# Antibody substitutions against small ubiquitin-related modifier

Target sequence: MAEEKPKEGVKTENDHINLKVAGQDGSVVQFKINRHTPLSKLMKAYCERQGLSMRQIRFRFDGQPINETDTPAQLATEDDDTIVVFQQQT

Starting antibody Fv, numbered sequentially along each chain: VH: QVQLVQSGAEVKKPGASVKVSCKGSGYTFTNYYMHWVRQAPGQRLEWIGEIFPLISDPKYNQKFKGRVTLTVDISASTAYMELSSLRSEDTAVYYCARGRSGYDRPLGFGIWGQGTLVTVSS VL: DVVMTQSPLSLPVTPGEPASISCRSSQSLLDSRGRNSLNWYLQKPGQSPQLLIYGASNRASGVPDRFSGSGSGTDFTLKISRVEAEDVGVYYCMQHLRKSATFGQGTKVEIK

The two are predicted to dock like this:
């Protein structure tokens, strides 16, 4: 389950990692997520937190779209990696 | 044209610090990771670190952690690498290079600065 | 850390002949989407490195088609189908996986 992490230095336990979600304005929201949890849960939590629709924004890691079932382990993300977000409305 | 233009050569004494600048032009500066790579005379290329300018988020080669600081000035489209406590073995050509995008597919380090020679001698 | 090993380290060539450079990584560079985080660079004498190949097999813009890259996982090859005099310099493979980058030792290609 994705969880927002408001402060630095909290020890990561077992299979969890911390990921940053960066908006185009330079804003950052941090999440703590199990490495085997689908990133769609993080994306949904971000949208809920920001008052955004999943249809209005896109998530990318290393320049690549994040697939709904991708997990941190599958993308080989490491602690403090950054996911970028941009708005796209069609 | 996409360009990276670096500051000029520097001569330093051991124990000093050096700060090399790298100005990017012809592209959206915040969209791409900036990398720093050095090459001592006759040696292989050595990666120093990267920074994501959008959020000023540096990552360092562990070899240099504690002595190197990577920063950006977004309004000037300029990245900086500062290396402290210089030693003679830090004599090298220092390059900046534009790396992967946060928004587009990874393309390797396709654009390099011209290099900045830093000489450390007593 | 990921260790990148090139062979040979010195490669004297005759113009018009093929050349081949091997690069091996200490761990797989293949991601779950079938991409390899492996690049090839050429550093001509007195110049900055220039990108030749990205993603193991994709030629960068402006790179002649005599250059090709292949391989996956841990073993990679750069080939020059017919070496030209302007191809002299040091060739580096580089991995860029997991927020780090590591270069191979370099392969010096020179006219014999």
């Amino acid at each position: 389950m994705a969880e927002e992490k408001p402060k630095e230095g909290v020890k990561t336990e077992n299979d969890h990692i911390n990921l940053k979600v960066a908006g185009q304005d330079g804003s950052v929201v941090q999440f703590k997520i199990n490495r085997h949890t689908p990133l769609s849960k993080l994306m949904k939590a971000y949208c809920e937190r920001q008052g955004l629709s999943m249809r209005q924004i896109r998530f990318r890691f290393d320049g690549q779209p994040i697939n709904e079932t991708d997990t941190p382990a599958q993308l080989a993300t490491e602690d403090d990696d950054t996911i970028v977000v941009f708005q796209q409305q069609t | 044209q996409v360009q990276l233009v670096q500051s000029g050569a520097e001569v330093k004494k051991p124990g000093a610090s050096v700060k090399v600048s790298c100005k990017g032009s012809g592209y959206t500066f915040t969209n791409y990771y900036m990398h720093w790579v050095r090459q001592a005379p006759g040696q292989r290329l050595e990666w120093i670190g990267e920074i994501f300018p959008l959020i000023s988020d540096p990552k360092y080669n562990q070899k240099f952690k504690g002595r190197v600081t990577l920063t950006v000035d977004i309004s000037a489209s300029t990245a900086y690498m500062e290396l402290s406590s210089l030693r003679s073995e830090d004599t090298a050509v220092y390059y900046c290079a534009r790396g992967r995008s946060g928004y587009d597919r990874p393309l390797g380090f396709g654009i390099w600065g011209q290099g900045t020679l830093v000489t450390v001698s007593s | 850390d990921v260790v990148m090993t090139q062979s040979p380290l010195s490669l004297p060539v005759t113009p018009g002949e093929p050349a081949s450079i091997s690069c091996r990584s200490s761990q797989s560079l293949l991601d779950s989407r079938g991409r390899n985080s492996l690049n090839w660079y050429l550093q001509k004498p007195g110049q900055s490195p220039q990108l030749l190949i990205y993603g193991a097999s994709n030629r960068a813009s402006g790179v002649p088609d005599r250059f090709s890259g292949s391989g996956s996982g841990t073993d990679f090859t750069l080939k020059i189908s017919r070496v030209e005099a302007e191809d002299v310099g040091v060739y580096y493979c580089m991995q860029h996986l997991r927020k780090s980058a590591t270069f191979g030792q370099g392969t010096k290609v020179e006219i014999k």

All structures and binding effects described here are computed predictions, not experimental measurements.

## Step 1: heavy Phe52→Asn / light Arg98→Leu

Heavy Phe52 rests against target Thr82 and Val84, and light Arg98 against target Glu78. Replacing both sends computed binding far below that of the starting design, which remains the current lead. No reliable pose emerges, possibly because asparagine cannot supply the ring's nonpolar surface.

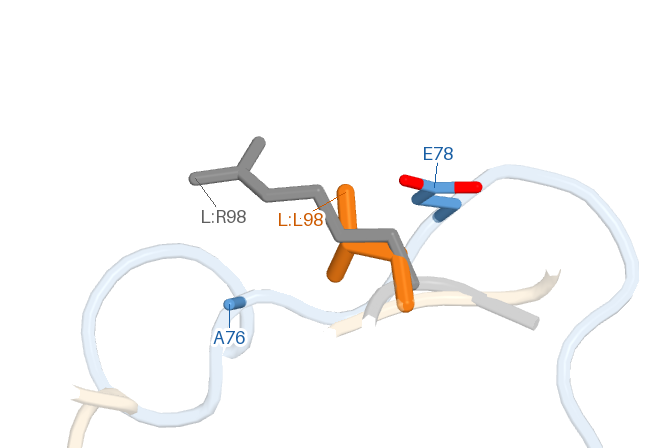
Light Arg98→Leu overlaid on the earlier pose near target Ala76 and Glu78, with the old side chain gray, the new one orange and target residues blue. These views use one predicted model apiece and draw its polar contacts as dashes; the discussion ignores those that don't recur across predictions.

## Step 2: heavy Leu54→His / heavy Ser101→Leu

Heavy Leu54 lies on target Gly26, while heavy Ser101 grazes target Gly63. Computed binding falls sharply. The antibody cannot be placed with confidence, and either added polarity or added bulk could be responsible.

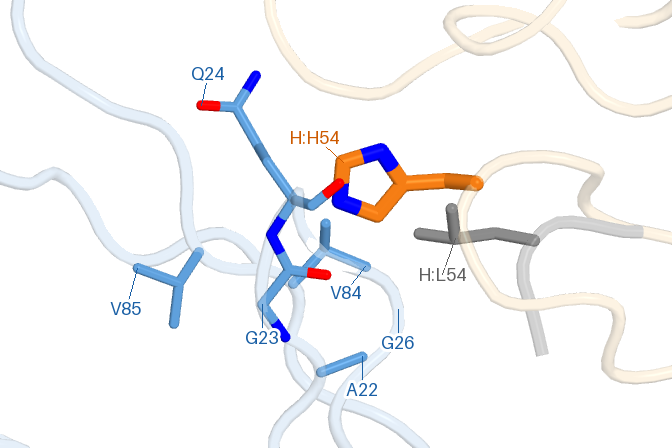
Heavy Leu54→His near target Gln24 and Gly26.

## Step 3: heavy Gly102→Glu / heavy Gly110→Ala

Heavy Gly102 skims target Arg60, Gly63 and Val84; heavy Gly110 has no lasting contact. Computed binding stays about level. The glutamate touches target Asp62 and Val84 and hydrogen-bonds to the Asp62 and Gly63 backbone, while the alanine remains unengaged. A lost bond between heavy Tyr103 and target Arg60 may offset these additions.

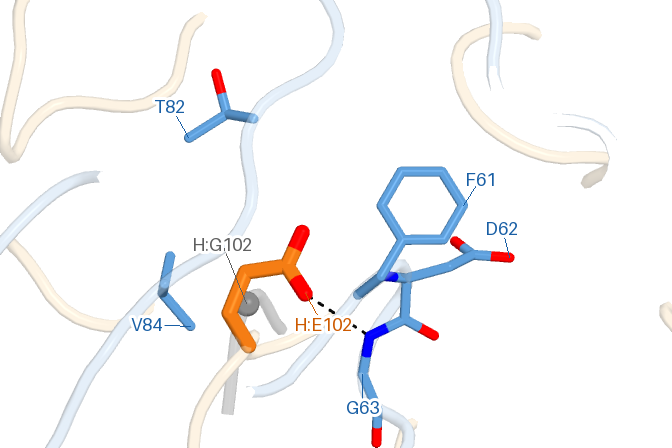
Heavy Gly102→Glu with target Asp62, Gly63 and Val84.

## Step 4: heavy Ser101→Gly / light Arg33→His

Light Arg33 forms a salt bridge with target Asp70 and hydrogen-bonds to the target's Pro65 backbone; heavy Ser101 brushes target Gly63. With these substitutions, computed binding goes down. Histidine meets only target Gln64, glycine holds no contact, and heavy Phe52 leaves target Thr82. The new contact probably cannot repay the losses.

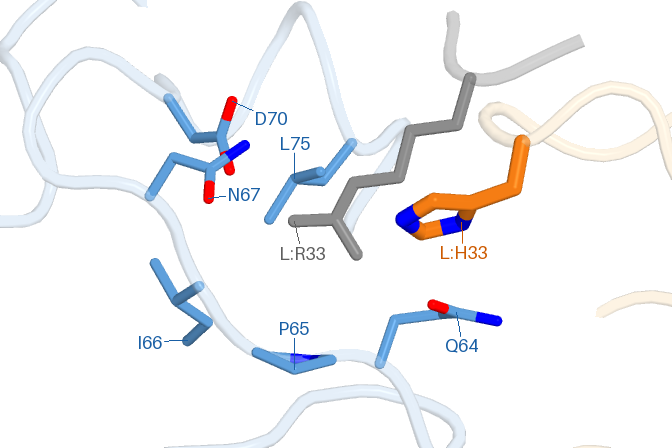
Light Arg33→His beside target Gln64, Pro65 and Asp70.

## Step 5: heavy Ile55→Glu / light Arg33→His

Heavy Ile55 nestles among target Ala22, Gly26, Val28 and Thr82, and light Arg33 bonds to target Pro65 and Asp70. A large drop in computed binding follows, with no dependable pose. Since the histidine also appears in the milder step 4, placing a charge on this largely nonpolar patch is the likelier cause.

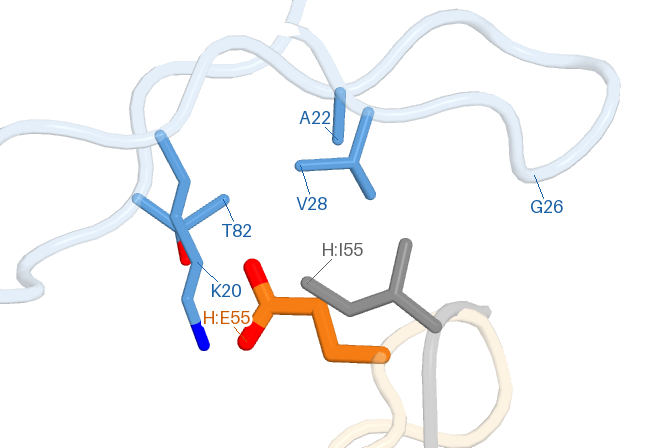
Heavy Ile55→Glu overlaid on the earlier pose near target Ala22, Val28 and Thr82.

## Step 6: heavy Ser101→Arg / heavy Gly102→Leu

Both original residues lightly touch target Gly63, the glycine also reaching target Arg60 and Val84. Computed binding goes down steeply. The pose is uncertain, and two adjacent bulky side chains may crowd the loop.

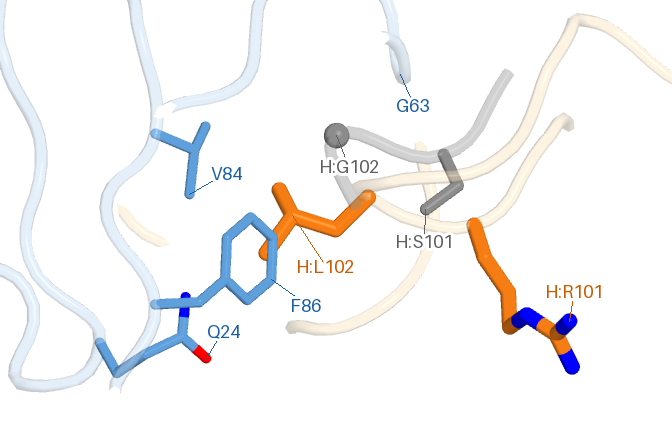
Heavy Ser101→Arg / heavy Gly102→Leu near target Gly63, Val84 and Phe86.

## Step 7: heavy Ile55→Val / heavy Arg105→Lys

Heavy Ile55 covers the patch around target Val28, whereas heavy Arg105 grazes target Gly63 and Gln64. The pair lowers computed binding. Lysine gains a backbone hydrogen bond with target Gly63, but valine scarcely reaches the patch and heavy Phe52 loses target Thr82. Isoleucine's extra carbon appears to matter.

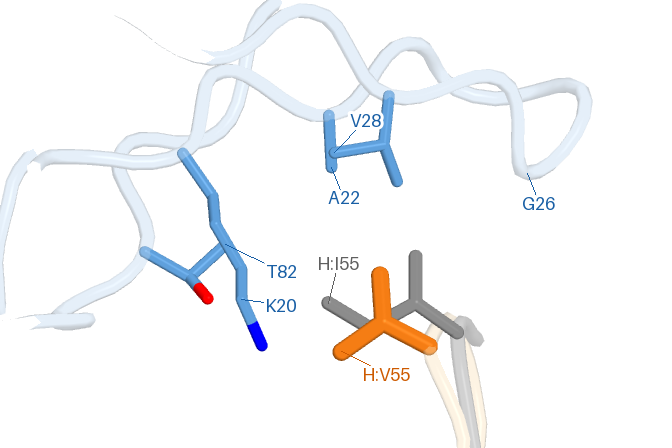
Heavy Ile55→Val with target Ala22, Val28 and Thr82.

## Step 8: heavy Gly102→Met / light Arg35→Trp

Heavy Gly102 makes only glancing contacts, while light Arg35 leans on and hydrogen-bonds to target Gln64. There is little change in computed binding. Methionine reaches target Val84 and light Arg98 gains target Phe61, perhaps compensating for a tryptophan that finds no steady partner.

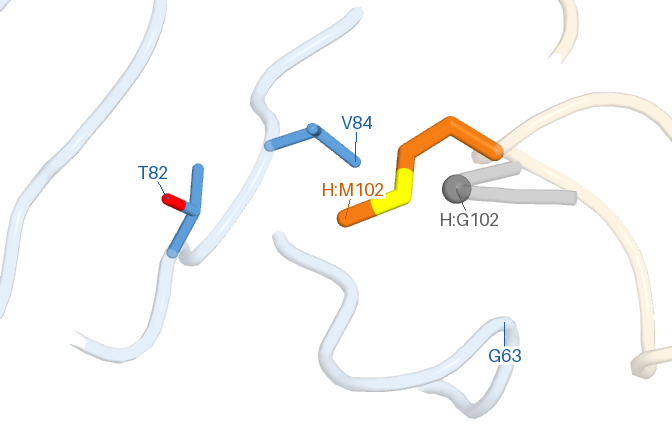
Heavy Gly102→Met beside target Gly63, Thr82 and Val84.

## Step 9: light Arg33→Phe / light Asn36→Gln

Light Arg33 bonds to target Pro65 and Asp70; light Asn36 has no persistent contact. Computed binding goes up, and this variant becomes the current lead. The phenylalanine settles against target Phe61, Gln64 and Leu75, and light Ser32 now engages that leucine too. Covering nonpolar surface plausibly outweighs the lost salt bridge, although the glutamine, also out of contact, could help indirectly.

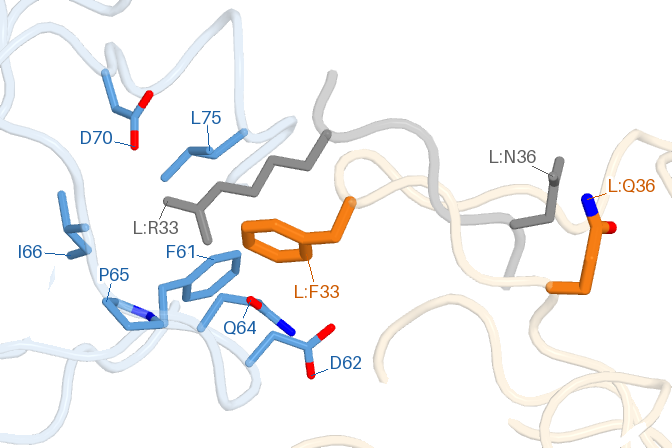
Light Arg33→Phe / light Asn36→Gln with target Phe61, Gln64, Asp70 and Leu75.

## Step 10: heavy Asp104→Leu / light Arg98→His

In the current lead, heavy Asp104 skims target Asp62 and Gly63, and light Arg98 forms salt bridges with target Glu78 and Asp81. Computed binding plunges. No trustworthy pose is found, but a shorter, mostly neutral histidine would probably serve those acids poorly.

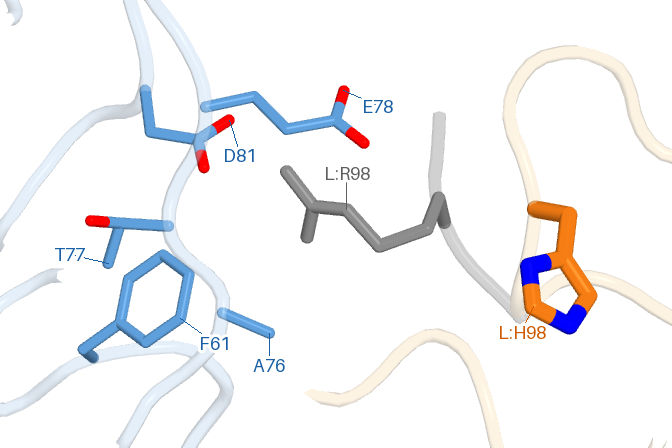
Light Arg98→His overlaid on the earlier pose near target Glu78 and Asp81.

## Step 11: heavy Lys59→Asp / heavy Arg105→Tyr

Heavy Lys59 sits near the similarly charged target Lys20, and heavy Arg105 brushes target Asp62, Gly63 and Gln64. Here computed binding declines. Aspartate removes the repulsion without gaining a partner, and tyrosine only grazes target Gly63 and Gln64. The contacts do not clearly explain the loss.

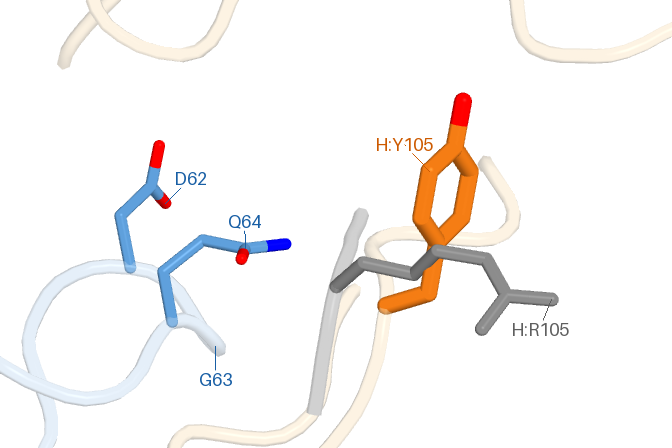
Heavy Arg105→Tyr beside target Asp62, Gly63 and Gln64.

## Step 12: heavy Leu54→Val / heavy Asp104→Glu

Heavy Leu54 lies against target Gln24 and Gly26, with heavy Asp104 at the edge of target Asp62 and Gly63. The result is lower computed binding. Valine keeps only target Gln24, glutamate stays marginal, and light Phe33 loses target Phe61. This thinner packing may outweigh new contacts from heavy Gly102 and Tyr103.

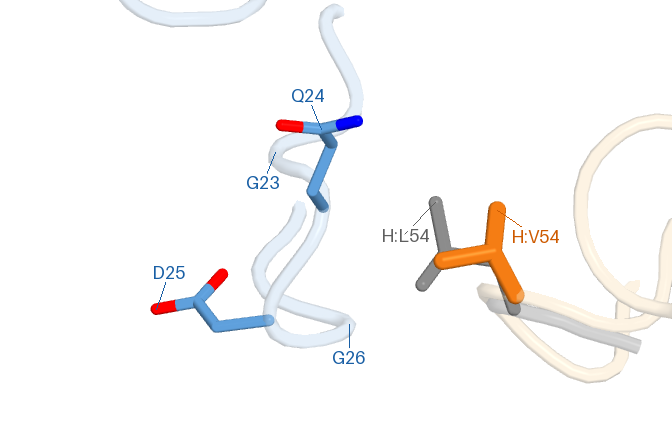
Heavy Leu54→Val near target Gln24 and Gly26.

## Step 13: heavy Pro106→Ile / light Ser32→Ala

Heavy Pro106 just reaches target Asp62; light Ser32 touches target Leu75 and hydrogen-bonds to its backbone. Computed binding rises, so both substitutions enter the current lead. Alanine still touches the leucine, and isoleucine remains peripheral. Heavy Tyr103 trades its bond to target Arg60 for bonds to Gln24 and Gly63, while target Asp62 loses heavy Arg100 and gains heavy Asp104. Removing proline may let the loop resettle, but neither substitution is tested alone.

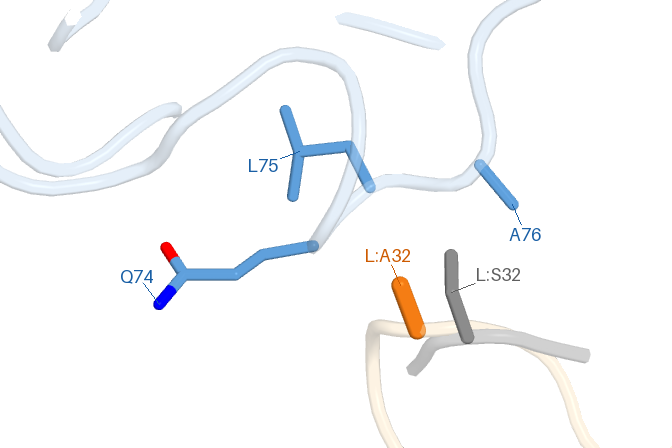
Light Ser32→Ala with target Gln74, Leu75 and Ala76.

## Step 14: heavy Ile55→Ser / light Phe33→Leu

Heavy Ile55 occupies the target's Val28 patch, and light Phe33 covers target Phe61, Gln64 and Leu75. Computed binding goes far down, leaving no convincing pose. Shrinking both side chains probably weakens two hydrophobic anchors at once.

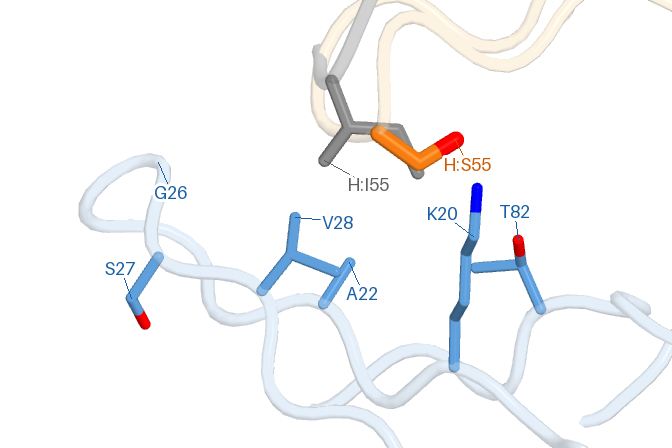
Heavy Ile55→Ser near target Ala22, Val28 and Thr82.

## Step 15: light Ala32→Arg / light Lys99→Glu

Light Ala32 contacts target Leu75, and light Lys99 lies along target Glu78. These substitutions cut computed binding severely. Arginine touches target Gln74 and Leu75, but light Phe33 slips off target Phe61. Despite a backbone hydrogen bond, the glutamate brings negative charge beside target Glu78, a likely source of repulsion.

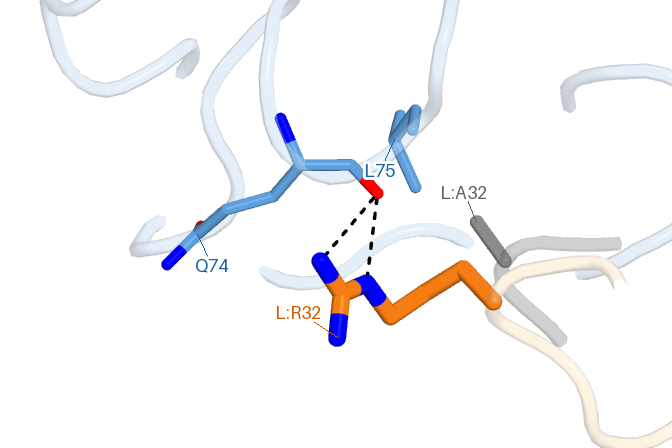
Light Ala32→Arg beside target Gln74 and Leu75.

## Step 16: heavy Leu54→Phe / heavy Tyr103→Asn

Heavy Leu54 meets target Gln24 and Gly26; heavy Tyr103 covers target Val84 and Phe86 and bonds to Gln24 and Gly63. Computed binding drops a long way. Phenylalanine adds target Gly23, but asparagine retains only target Val84, and heavy Phe52 loses target Thr82. The missing tyrosine is plausibly the main cost.

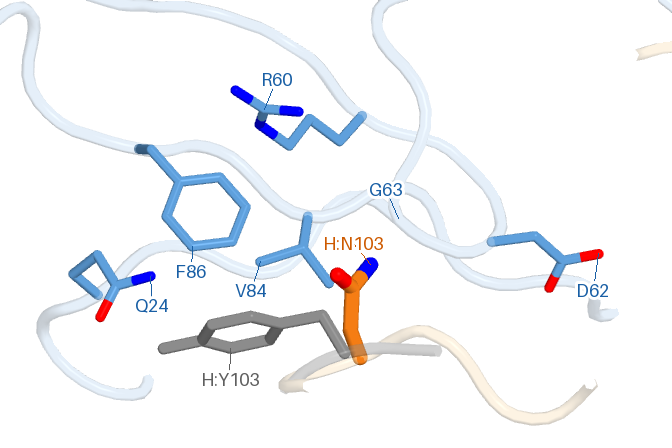
Heavy Tyr103→Asn with target Gln24, Val84 and Phe86.

## Step 17: light Ala32→Ser / light Phe33→Arg

Both outgoing residues touch target Leu75, the ring also meeting target Phe61 and Gln64. Restoring the starting residues brings computed binding down sharply. Serine keeps its leucine contact, and arginine regains target Pro65 and Asp70 but misses Phe61. This supports the inference that aromatic packing suits the site better than a salt bridge.

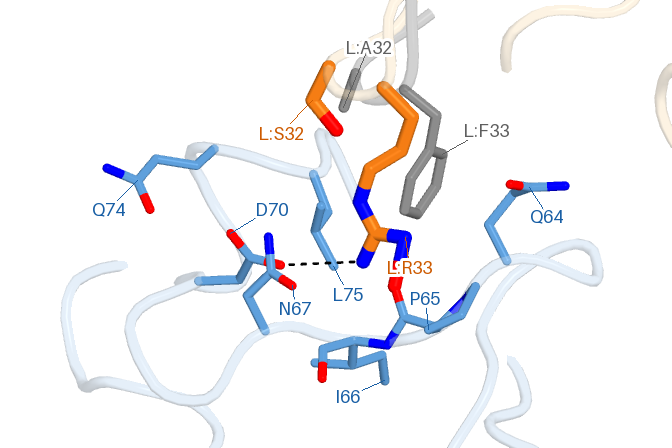
Light Ala32→Ser / light Phe33→Arg near target Pro65, Asp70 and Leu75.

## Step 18: heavy Gly102→Tyr / light Phe33→Tyr

Heavy Gly102 now has no stable contact, while light Phe33 rests on target Phe61, Gln64 and Leu75. Computed binding ends up much lower. The heavy-chain tyrosine finds no partner, and the light-chain one exchanges packing against target Phe61 for a bond to its backbone. Either a hydroxyl in nonpolar surroundings or loop crowding could be responsible.

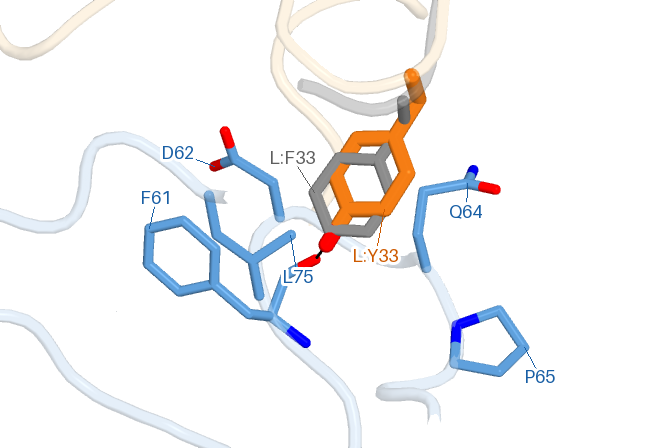
Light Phe33→Tyr with target Phe61, Gln64 and Leu75.

## The resulting design and the target's preferences

The best design comes from step 13 and carries heavy Pro106→Ile / light Ser32→Ala / light Arg33→Phe / light Asn36→Gln. Its computed binding is far above the start, and its interface is confidently predicted.

Final sequence: VH: QVQLVQSGAEVKKPGASVKVSCKGSGYTFTNYYMHWVRQAPGQRLEWIGEIFPLISDPKYNQKFKGRVTLTVDISASTAYMELSSLRSEDTAVYYCARGRSGYDRILGFGIWGQGTLVTVSS VL: DVVMTQSPLSLPVTPGEPASISCRSSQSLLDAFGRQSLNWYLQKPGQSPQLLIYGASNRASGVPDRFSGSGSGTDFTLKISRVEAEDVGVYYCMQHLRKSATFGQGTKVEIK

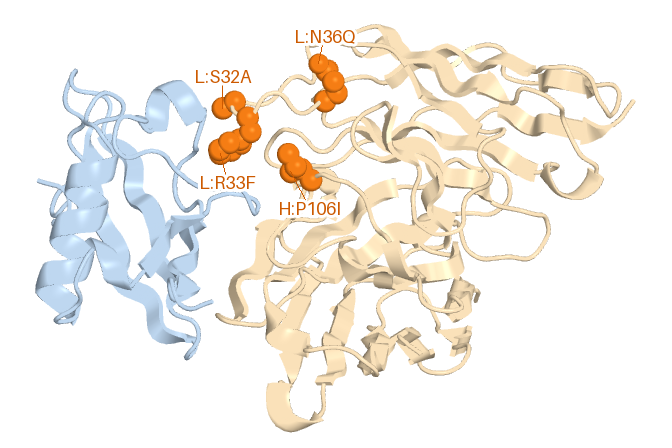
The final complex, with the target pale blue, the antibody pale orange and the substituted side chains as orange spheres.

The predictions favor hydrophobic cover in two areas. On the target's strands, heavy Phe52 and Tyr103 place rings around target Val84, while heavy Leu54 and Ile55 supply aliphatic bulk around target Gly26 and Val28. At target Phe61 and Leu75, the preferred arrangement is light Phe33 beside a small light residue 32.

Complementary charges accompany this packing: heavy Asp57 by target Lys20, heavy Arg105 by target Asp62, and light Arg98 and Lys99 by target Glu78. The predictions disfavor smaller or polar residues at heavy 55, loss of the ring at heavy 103, bulk at heavy 101, an acid at light 99, and trading light Phe33's packing for polar bonds. Because every substitution is tested in a pair, these preferences remain inferences.